# Mutational analysis of an antibody Fv against a bacterial AMP-binding enzyme

Target, a bacterial AMP-binding enzyme: MIIRGGENIYPREIEDLLFTHDSVADVSVVGLPHHEWGEIVAAFVQARPGATLTPDDLISHCAGRIASYKIPQVWEFVAKFPQTASGKIQKFALRDHYLSRAGQRLQPDDTDRREA

Starting Fv, with VH and VL each numbered sequentially: VH: DVQLQESGPSLVKPSQTLSLTCSVTGDSVTSGAWSWIRKFPGNRLEYMGYVKDDGSIYYNPSLKSRISITRDTSKNQYYLDLNSVTTEDTATYYCANLAKGYWGQGTLVTVSA VL: DIVLTQSPATLSVTPGNSVSLSCRASQSVQSFLHWYQQKSHESPRLLIKFASQLHSGIPSRFSGSGSGTDFTLSINSVETEDFGMYFCQQSFRPPDTFGGGTKLEIK

A model of the two together, with the target as the first chain:
Amino acid sequence: MIIRGGENIYPREIEDLLFTHDSVADVSVVGLPHHEWGEIVAAFVQARPGATLTPDDLISHCAGRIASYKIPQVWEFVAKFPQTASGKIQKFALRDHYLSRAGQRLQPDDTDRREA
Amino acid sequence: DVQLQESGPSLVKPSQTLSLTCSVTGDSVTSGAWSWIRKFPGNRLEYMGYVKDDGSIYYNPSLKSRISITRDTSKNQYYLDLNSVTTEDTATYYCANLAKGYWGQGTLVTVSA
Amino acid sequence: DIVLTQSPATLSVTPGNSVSLSCRASQSVQSFLHWYQQKSHESPRLLIKFASQLHSGIPSRFSGSGSGTDFTLSINSVETEDFGMYFCQQSFRPPDTFGGGTKLEIK
Repeated sequence: MIIRGGENIYPREIEDLLFTHDSVADVSVVGLPHHEWGEIVAAFVQARPGATLTPDDLISHCAGRIASYKIPQVWEFVAKFPQTASGKIQKFALRDHYLSRAGQRLQPDDTDRREA
Repeated sequence: DVQLQESGPSLVKPSQTLSLTCSVTGDSVTSGAWSWIRKFPGNRLEYMGYVKDDGSIYYNPSLKSRISITRDTSKNQYYLDLNSVTTEDTATYYCANLAKGYWGQGTLVTVSA
Repeated sequence: DIVLTQSPATLSVTPGNSVSLSCRASQSVQSFLHWYQQKSHESPRLLIKFASQLHSGIPSRFSGSGSGTDFTLSINSVETEDFGMYFCQQSFRPPDTFGGGTKLEIK
């Protein structure tokens, strides 16, 4: 369960809808931390071989089929998902990979002070 | 039914501390991030900082040496203290929860000798 | 800090016509761009979140588009209640920053 701005968002609902798109081979939806929203919704998508797929294609696919606040804010296209020996997608590995990339921070560097 | 209400002095002398209270009804200050934002004459908005649900605090680096944001969860209030004010701190001050779209009505604070 | 530049500074429109307001970021904010309306003597009102998501209770004549650095707020068939100031705000990289605003006024 992802909590964005106090709203409950269930990854499975979004994954099931995205799987209905003809060009989607696989998908995993996870929460990413955000300094104001708590969590935001990220979709990691594997396109079928030879398909061209953009975030706008997938946003249009979702429009009118789920509440607009459930539509992912972050879209990442992956060639291959990290999997366990049993074939389960490792959502934690996807999240860690995204958060470690390219200097982008959704959290401030110096917010470590806590209330007494 | 969520309401945010700023309270505090409307006039503060230079070098003093500006202190404001935000009273929240209809939601808990332990839920989400609770911010202070100010609007200068000329319509420029500045994000000042927040206190969030886990107790962590953020201050805009432009204000970091002068600003303090605290909360009192038993009163469902949070507070702004801005030290060593100058006339450049004259602004309308808002409390807000940006992610939920909540804003107080704003309070004009004038810094004048 | 990420600078948001709004244009035009003032936009005059006859009620019933449609308008578009621009917000440009100094670096990518991905989809973390939000739009607010502020009428005289009122608090800001959240209209659009995450570039294109209509906030609860906002009329459907408001819409948003864009990603990265270039964003547009569109108002289809402007009503008299829509006149006022419009601000964009980014929440991608702290500190959050606001645009300088666009004043929408009657032509």

All structures and changes in binding are computational predictions, and none is measured.

## 1. VL p.Ser91Asp

In the starting design, the initial reference, Ser91 of CDR-L3 hydrogen-bonds through its backbone to target His34. Mutation to aspartate gives a loss of predicted affinity. The variant cannot be placed reliably on the target, so its contacts offer no explanation.

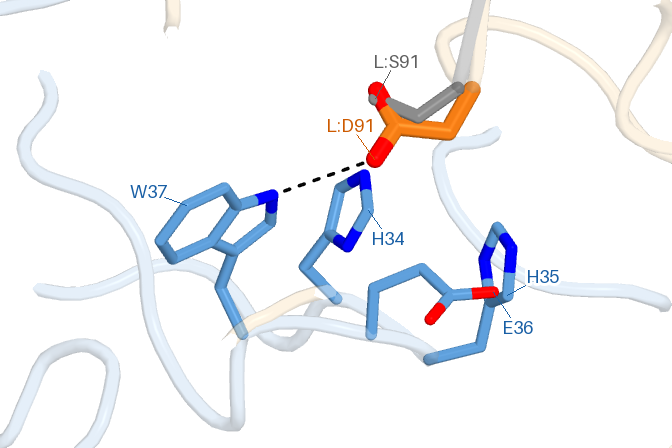
VL p.Ser91Asp with target His34, His35, Glu36 and Trp37, showing the old side chain in gray, the new one in orange and target residues in blue. Throughout, dashed lines are the polar contacts of just the one model drawn; the description keeps to bonds found in a majority of the models.

## 2. VL p.Phe32Leu

Phe32 of CDR-L1 rests against target His34, Ile40, Val74 and Leu106. For the leucine variant, we expect much stronger binding, and it becomes the reference.

Leu32 keeps target Ile40 and exchanges its other partners for Gln73. Nearby, VL Gln30 gains contact with target Val74 and a hydrogen bond to the Trp75 backbone, while the bond from VL Ser31 to target Gln73 now joins the two backbones. VL Lys49 also no longer lies close to the like-charged target Arg4. The smaller side chain, still hydrophobic, probably lets the loop settle more closely against target residues 73–75.

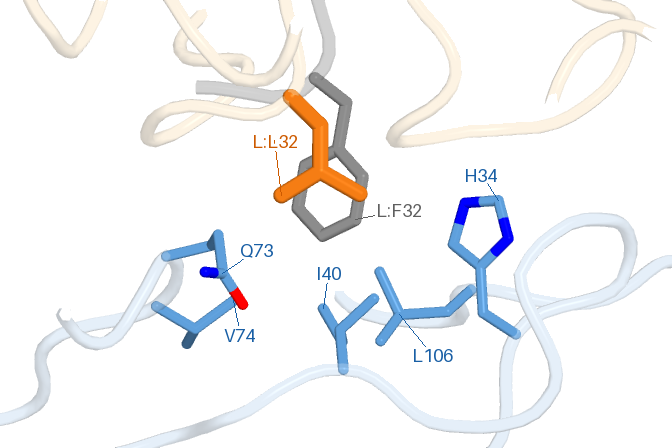
VL p.Phe32Leu with target His34, Ile40, Gln73, Val74 and Leu106.

## 3. VL p.Asp96Leu

Asp96 of CDR-L3 hydrogen-bonds to target His35 but sits near the negative charge of target Glu36. The leucine variant is predicted to engage the target less strongly than the reference does. The Fv docks differently, with Leu96 against target Gly6. The bond to His35 may be worth more than any relief from charge repulsion.

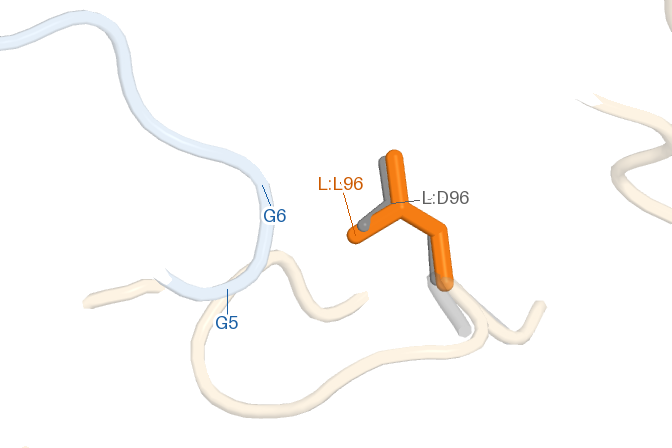
VL p.Asp96Leu with target Gly5 and Gly6, the reference superposed on the variant's pose.

## 4. VL p.Ser91Tyr

Tyrosine replaces VL Ser91, whose backbone bonds to target His34. This Fv is computed to bind much more weakly than the reference. The backbone bond survives, and the ring adds contact with target His34 and Trp37. Added contact need not mean a better fit, and the bulky ring may crowd a site suited to serine.

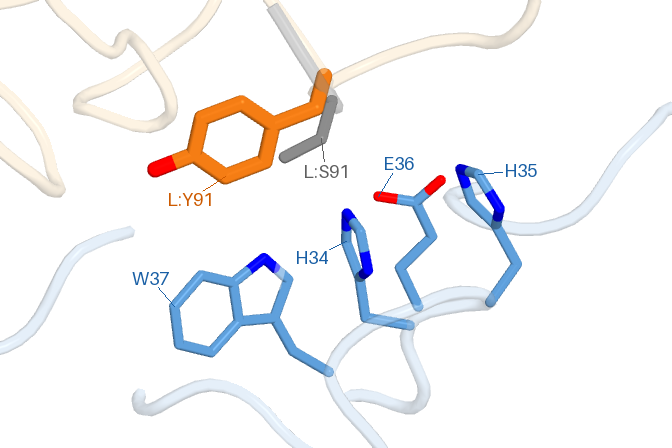
VL p.Ser91Tyr with target His34, His35, Glu36 and Trp37.

## 5. VH p.Leu98Gly

Leu98 of CDR-H3 lies against target Glu36. Mutation to glycine leaves predicted affinity about level, and the reference is retained. Gly98 only grazes target Trp37. Since the whole side chain can go at little cost, its contact with Glu36 probably contributes little.

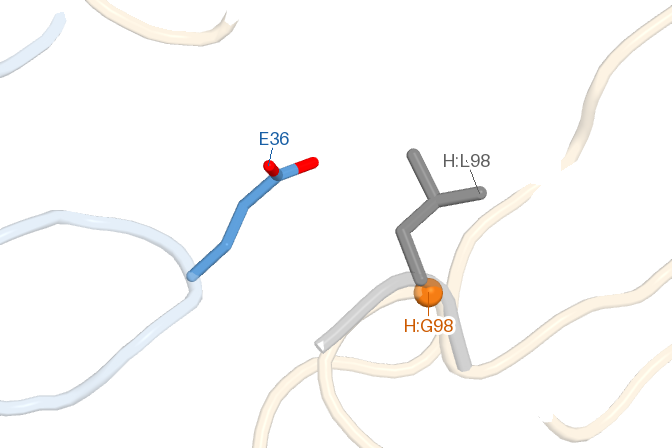
VH p.Leu98Gly with target Glu36.

## 6. VL p.Phe50Asn

Phe50 of CDR-L2 nestles among target Arg4, Trp37, Ile40 and Gln73. For the asparagine variant, we expect binding far weaker than that of the reference. The Fv adopts another orientation, in which Asn50 makes only marginal contact with target Glu7. A small polar amide probably cannot replace the broad nonpolar surface that the ring offers to Trp37 and Ile40.

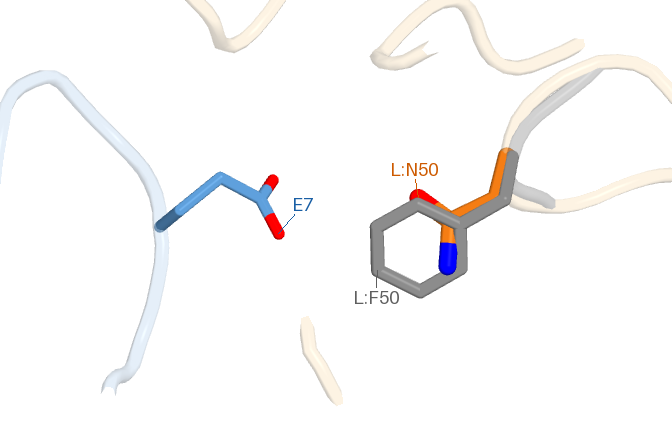
VL p.Phe50Asn with target Glu7, the reference superposed on the variant's pose.

## 7. VH p.Tyr50His

Tyr50 of CDR-H2 contacts target His35. The histidine variant is modelled as engaging the target about as strongly as the reference, and is not carried forward. The new ring still meets His35, suggesting that either aromatic residue serves. In the framework, VH Lys64 gains a salt bridge to target Asp112 and VH Tyr47 loses its hydrogen bond to target Glu36, changes that may offset each other.

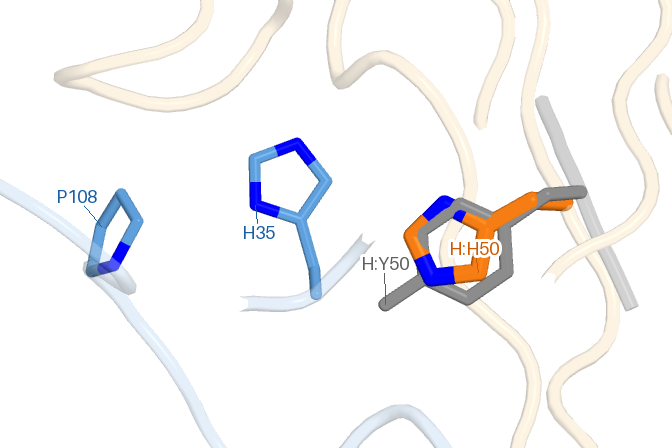
VH p.Tyr50His with target His35 and Pro108.

## 8. VL p.Ser91Arg

Arginine takes the place of VL Ser91, the backbone partner of target His34. This Fv is predicted to bind far more weakly than the reference. In an altered pose, Arg91 hydrogen-bonds to the backbone of target Gly6 and lies along Gly6 and Glu7. The long, charged side chain probably does not fit the original site, and its new contacts appear not to compensate.

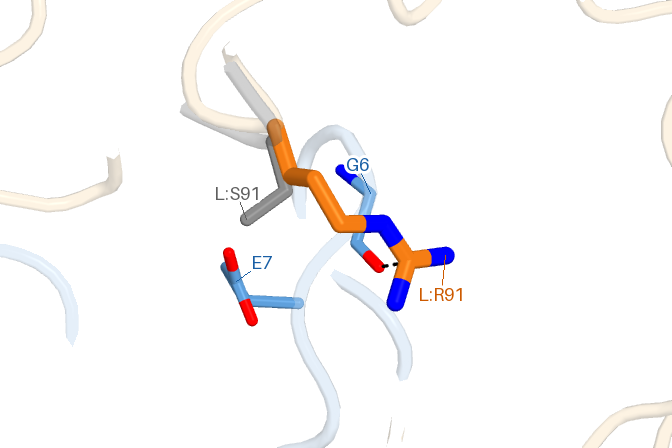
VL p.Ser91Arg with target Gly6 and Glu7, the reference superposed on the variant's pose.

## 9. VL p.Ser91Pro

VL Ser91, with its backbone bond to target His34, is changed to proline. The result is a drop in predicted affinity. The bond persists and VH Tyr59 gains contact with target Arg114, so the contacts do not account for the drop. Proline may constrain the loop unfavorably. Together, the substitutions at this position suggest a preference for a small, uncharged residue that leaves the backbone unrestricted.

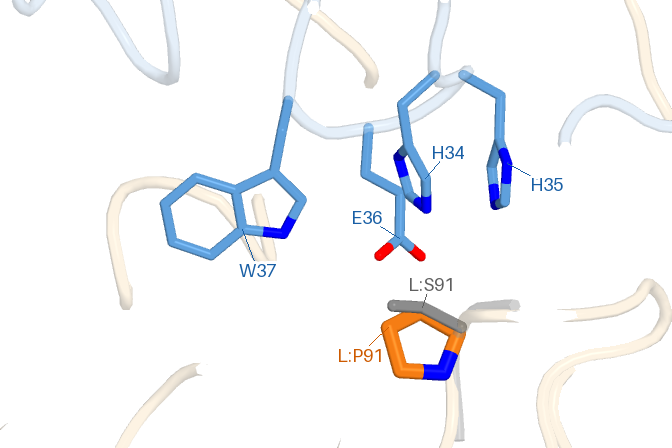
VL p.Ser91Pro with target His34, His35, Glu36 and Trp37.

## 10. VL p.Asp96Ser

Serine replaces VL Asp96, which bonds to target His35 close to Glu36. We expect this variant to bind much less tightly than the reference. The Fv repositions, and Ser96 has no consistent partner on the target. As with leucine, removing the carboxylate loses the His35 bond, so aspartate's reach and charge may matter more than polarity alone.

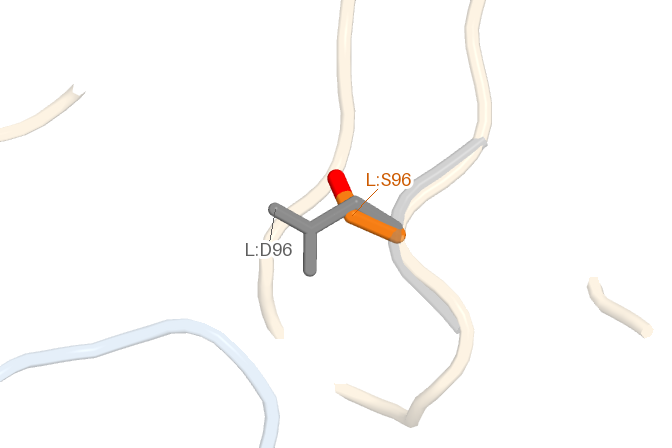
VL p.Asp96Ser, the reference superposed on the variant's pose, with no target residue near enough to draw.

## 11. VL p.Arg93Val

In the reference, Arg93 of CDR-L3 touches target Gly103 and hydrogen-bonds to its backbone. The valine variant engages the target with about the same predicted strength, and arginine is kept. Val93 merely brushes target Gln104 and Arg105, which suggests that the Gly103 interaction is dispensable.

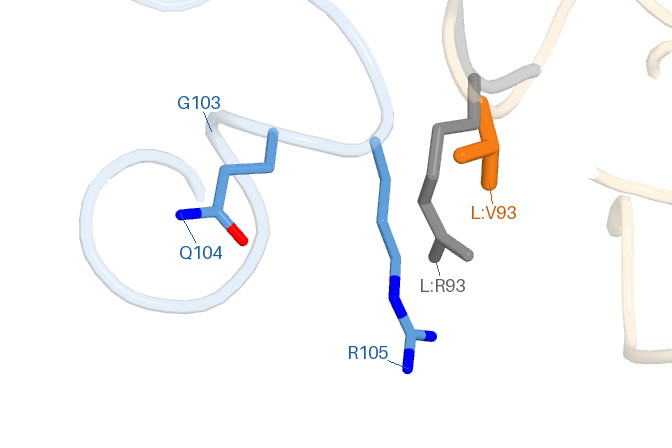
VL p.Arg93Val with target Gly103, Gln104 and Arg105.

## 12. VL p.Gln30Lys

Gln30 of CDR-L1 lies on target Val74 and hydrogen-bonds to the Trp75 backbone and to Glu76. With lysine here, the Fv is computed to bind much more weakly than the reference. No dependable binding geometry emerges, leaving the cause uncertain. Lysine could in principle pair with Glu76, but it lacks the amide's ability to both donate and accept hydrogen bonds, which this target strand may favor.

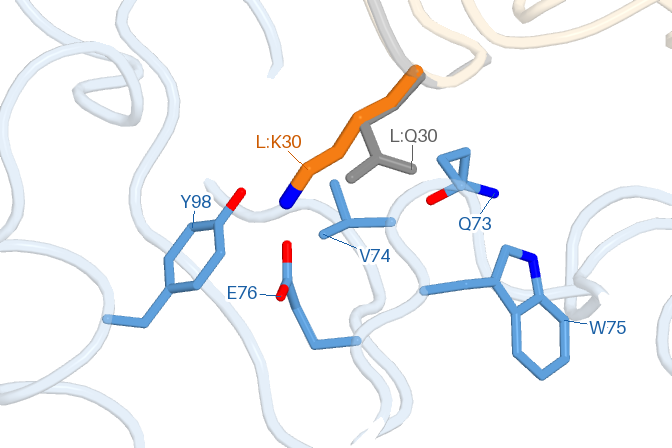
VL p.Gln30Lys superposed on the reference pose, with target Gln73, Val74, Trp75, Glu76 and Tyr98.

## 13. VH p.Ala99Ser

Ala99 of CDR-H3 touches target Glu36 and Trp37. Mutation to serine gives approximate parity in predicted affinity, and the reference stands. Ser99 retains contact with Trp37 and bonds to the Glu36 backbone, while VH Tyr47 loses its own bond to Glu36. The gain and loss plausibly cancel.

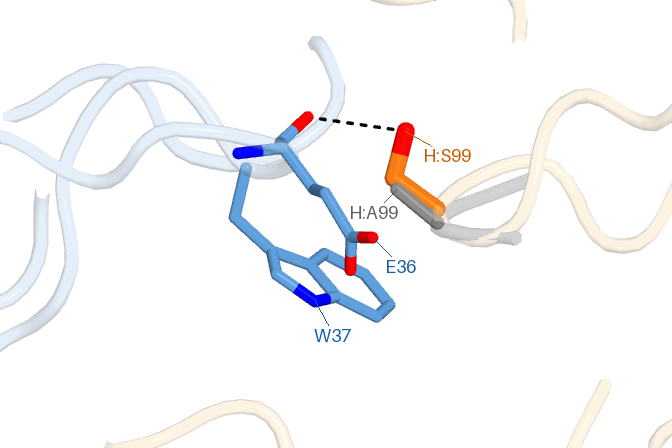
VH p.Ala99Ser with target Glu36 and Trp37.

## 14. VL p.Phe50Arg

Arginine replaces VL Phe50, whose ring contacts target Arg4, Trp37, Ile40 and Gln73. We expect weaker binding than for the reference. The Fv shifts to a pose in which Arg50 forms a salt bridge with target Glu7. The penalty is smaller than with asparagine, perhaps because of that bridge, but both results suggest that the original site prefers a nonpolar ring.

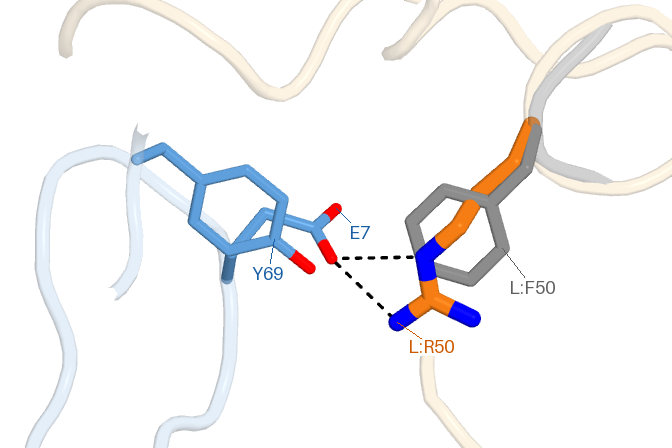
VL p.Phe50Arg with target Glu7 and Tyr69, the reference superposed on the variant's pose.

## 15. VL p.Ser31Leu

Ser31 of CDR-L1 contacts target Gln73, and their backbones share a hydrogen bond. The leucine variant is predicted to engage the target more strongly than the reference, and replaces it. Leu31 preserves these interactions and also reaches Ile59 on a target helix. The gain probably comes from covering this nonpolar surface without disturbing the backbone pairing.

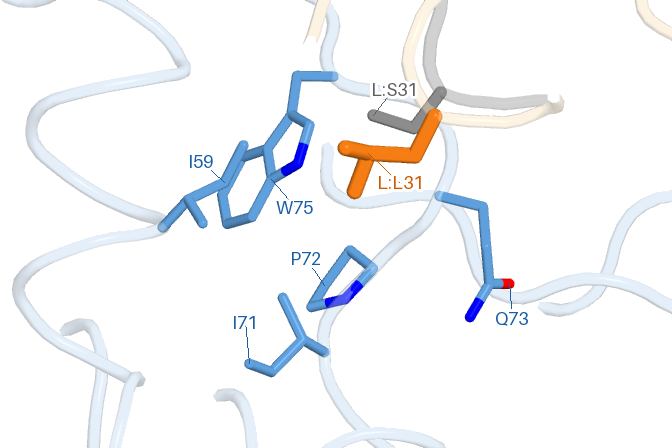
VL p.Ser31Leu with target Ile59, Ile71, Pro72, Gln73 and Trp75.

## Final design and target preferences

The best design carries VL p.Phe32Leu and VL p.Ser31Leu. Its predicted binding is much stronger than that of the starting Fv, although the interface is modelled with only moderate confidence.

Final Fv: VH: DVQLQESGPSLVKPSQTLSLTCSVTGDSVTSGAWSWIRKFPGNRLEYMGYVKDDGSIYYNPSLKSRISITRDTSKNQYYLDLNSVTTEDTATYYCANLAKGYWGQGTLVTVSA VL: DIVLTQSPATLSVTPGNSVSLSCRASQSVQLLLHWYQQKSHESPRLLIKFASQLHSGIPSRFSGSGSGTDFTLSINSVETEDFGMYFCQQSFRPPDTFGGGTKLEIK

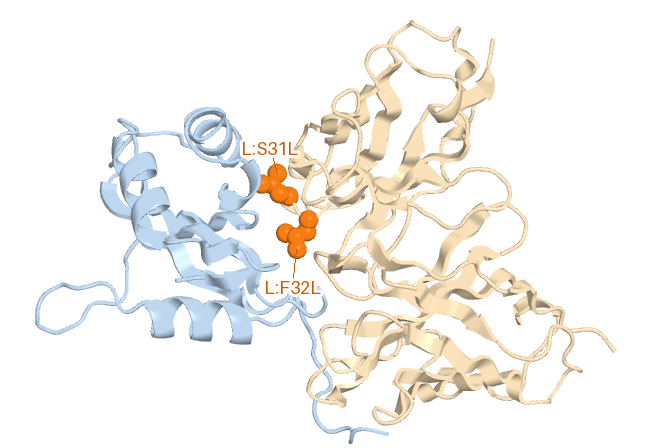
The final complex, with the target in pale blue, the Fv in pale orange and side chains that differ from the start as orange spheres.

The predictions favor an interface carried mainly by VL. In CDR-L1, they favor glutamine at position 30 to hydrogen-bond with the target strand at Trp75, and leucines at 31 and 32 to cover target Ile59, Ile40 and Gln73. They also favor a nonpolar ring at VL 50 against target Trp37 and Ile40, a small serine at VL 91 beside target His34, and aspartate at VL 96 to bond with target His35. VH 50, 98 and 99 and VL 93 each tolerate the one substitution tested, without clear benefit.

The changes to avoid, on these predictions, are lysine at VL 30, polar or charged replacements at VL 50, and bulk, charge or proline at VL 91. Removing the VL Asp96 carboxylate is also disfavored, despite its closeness to target Glu36.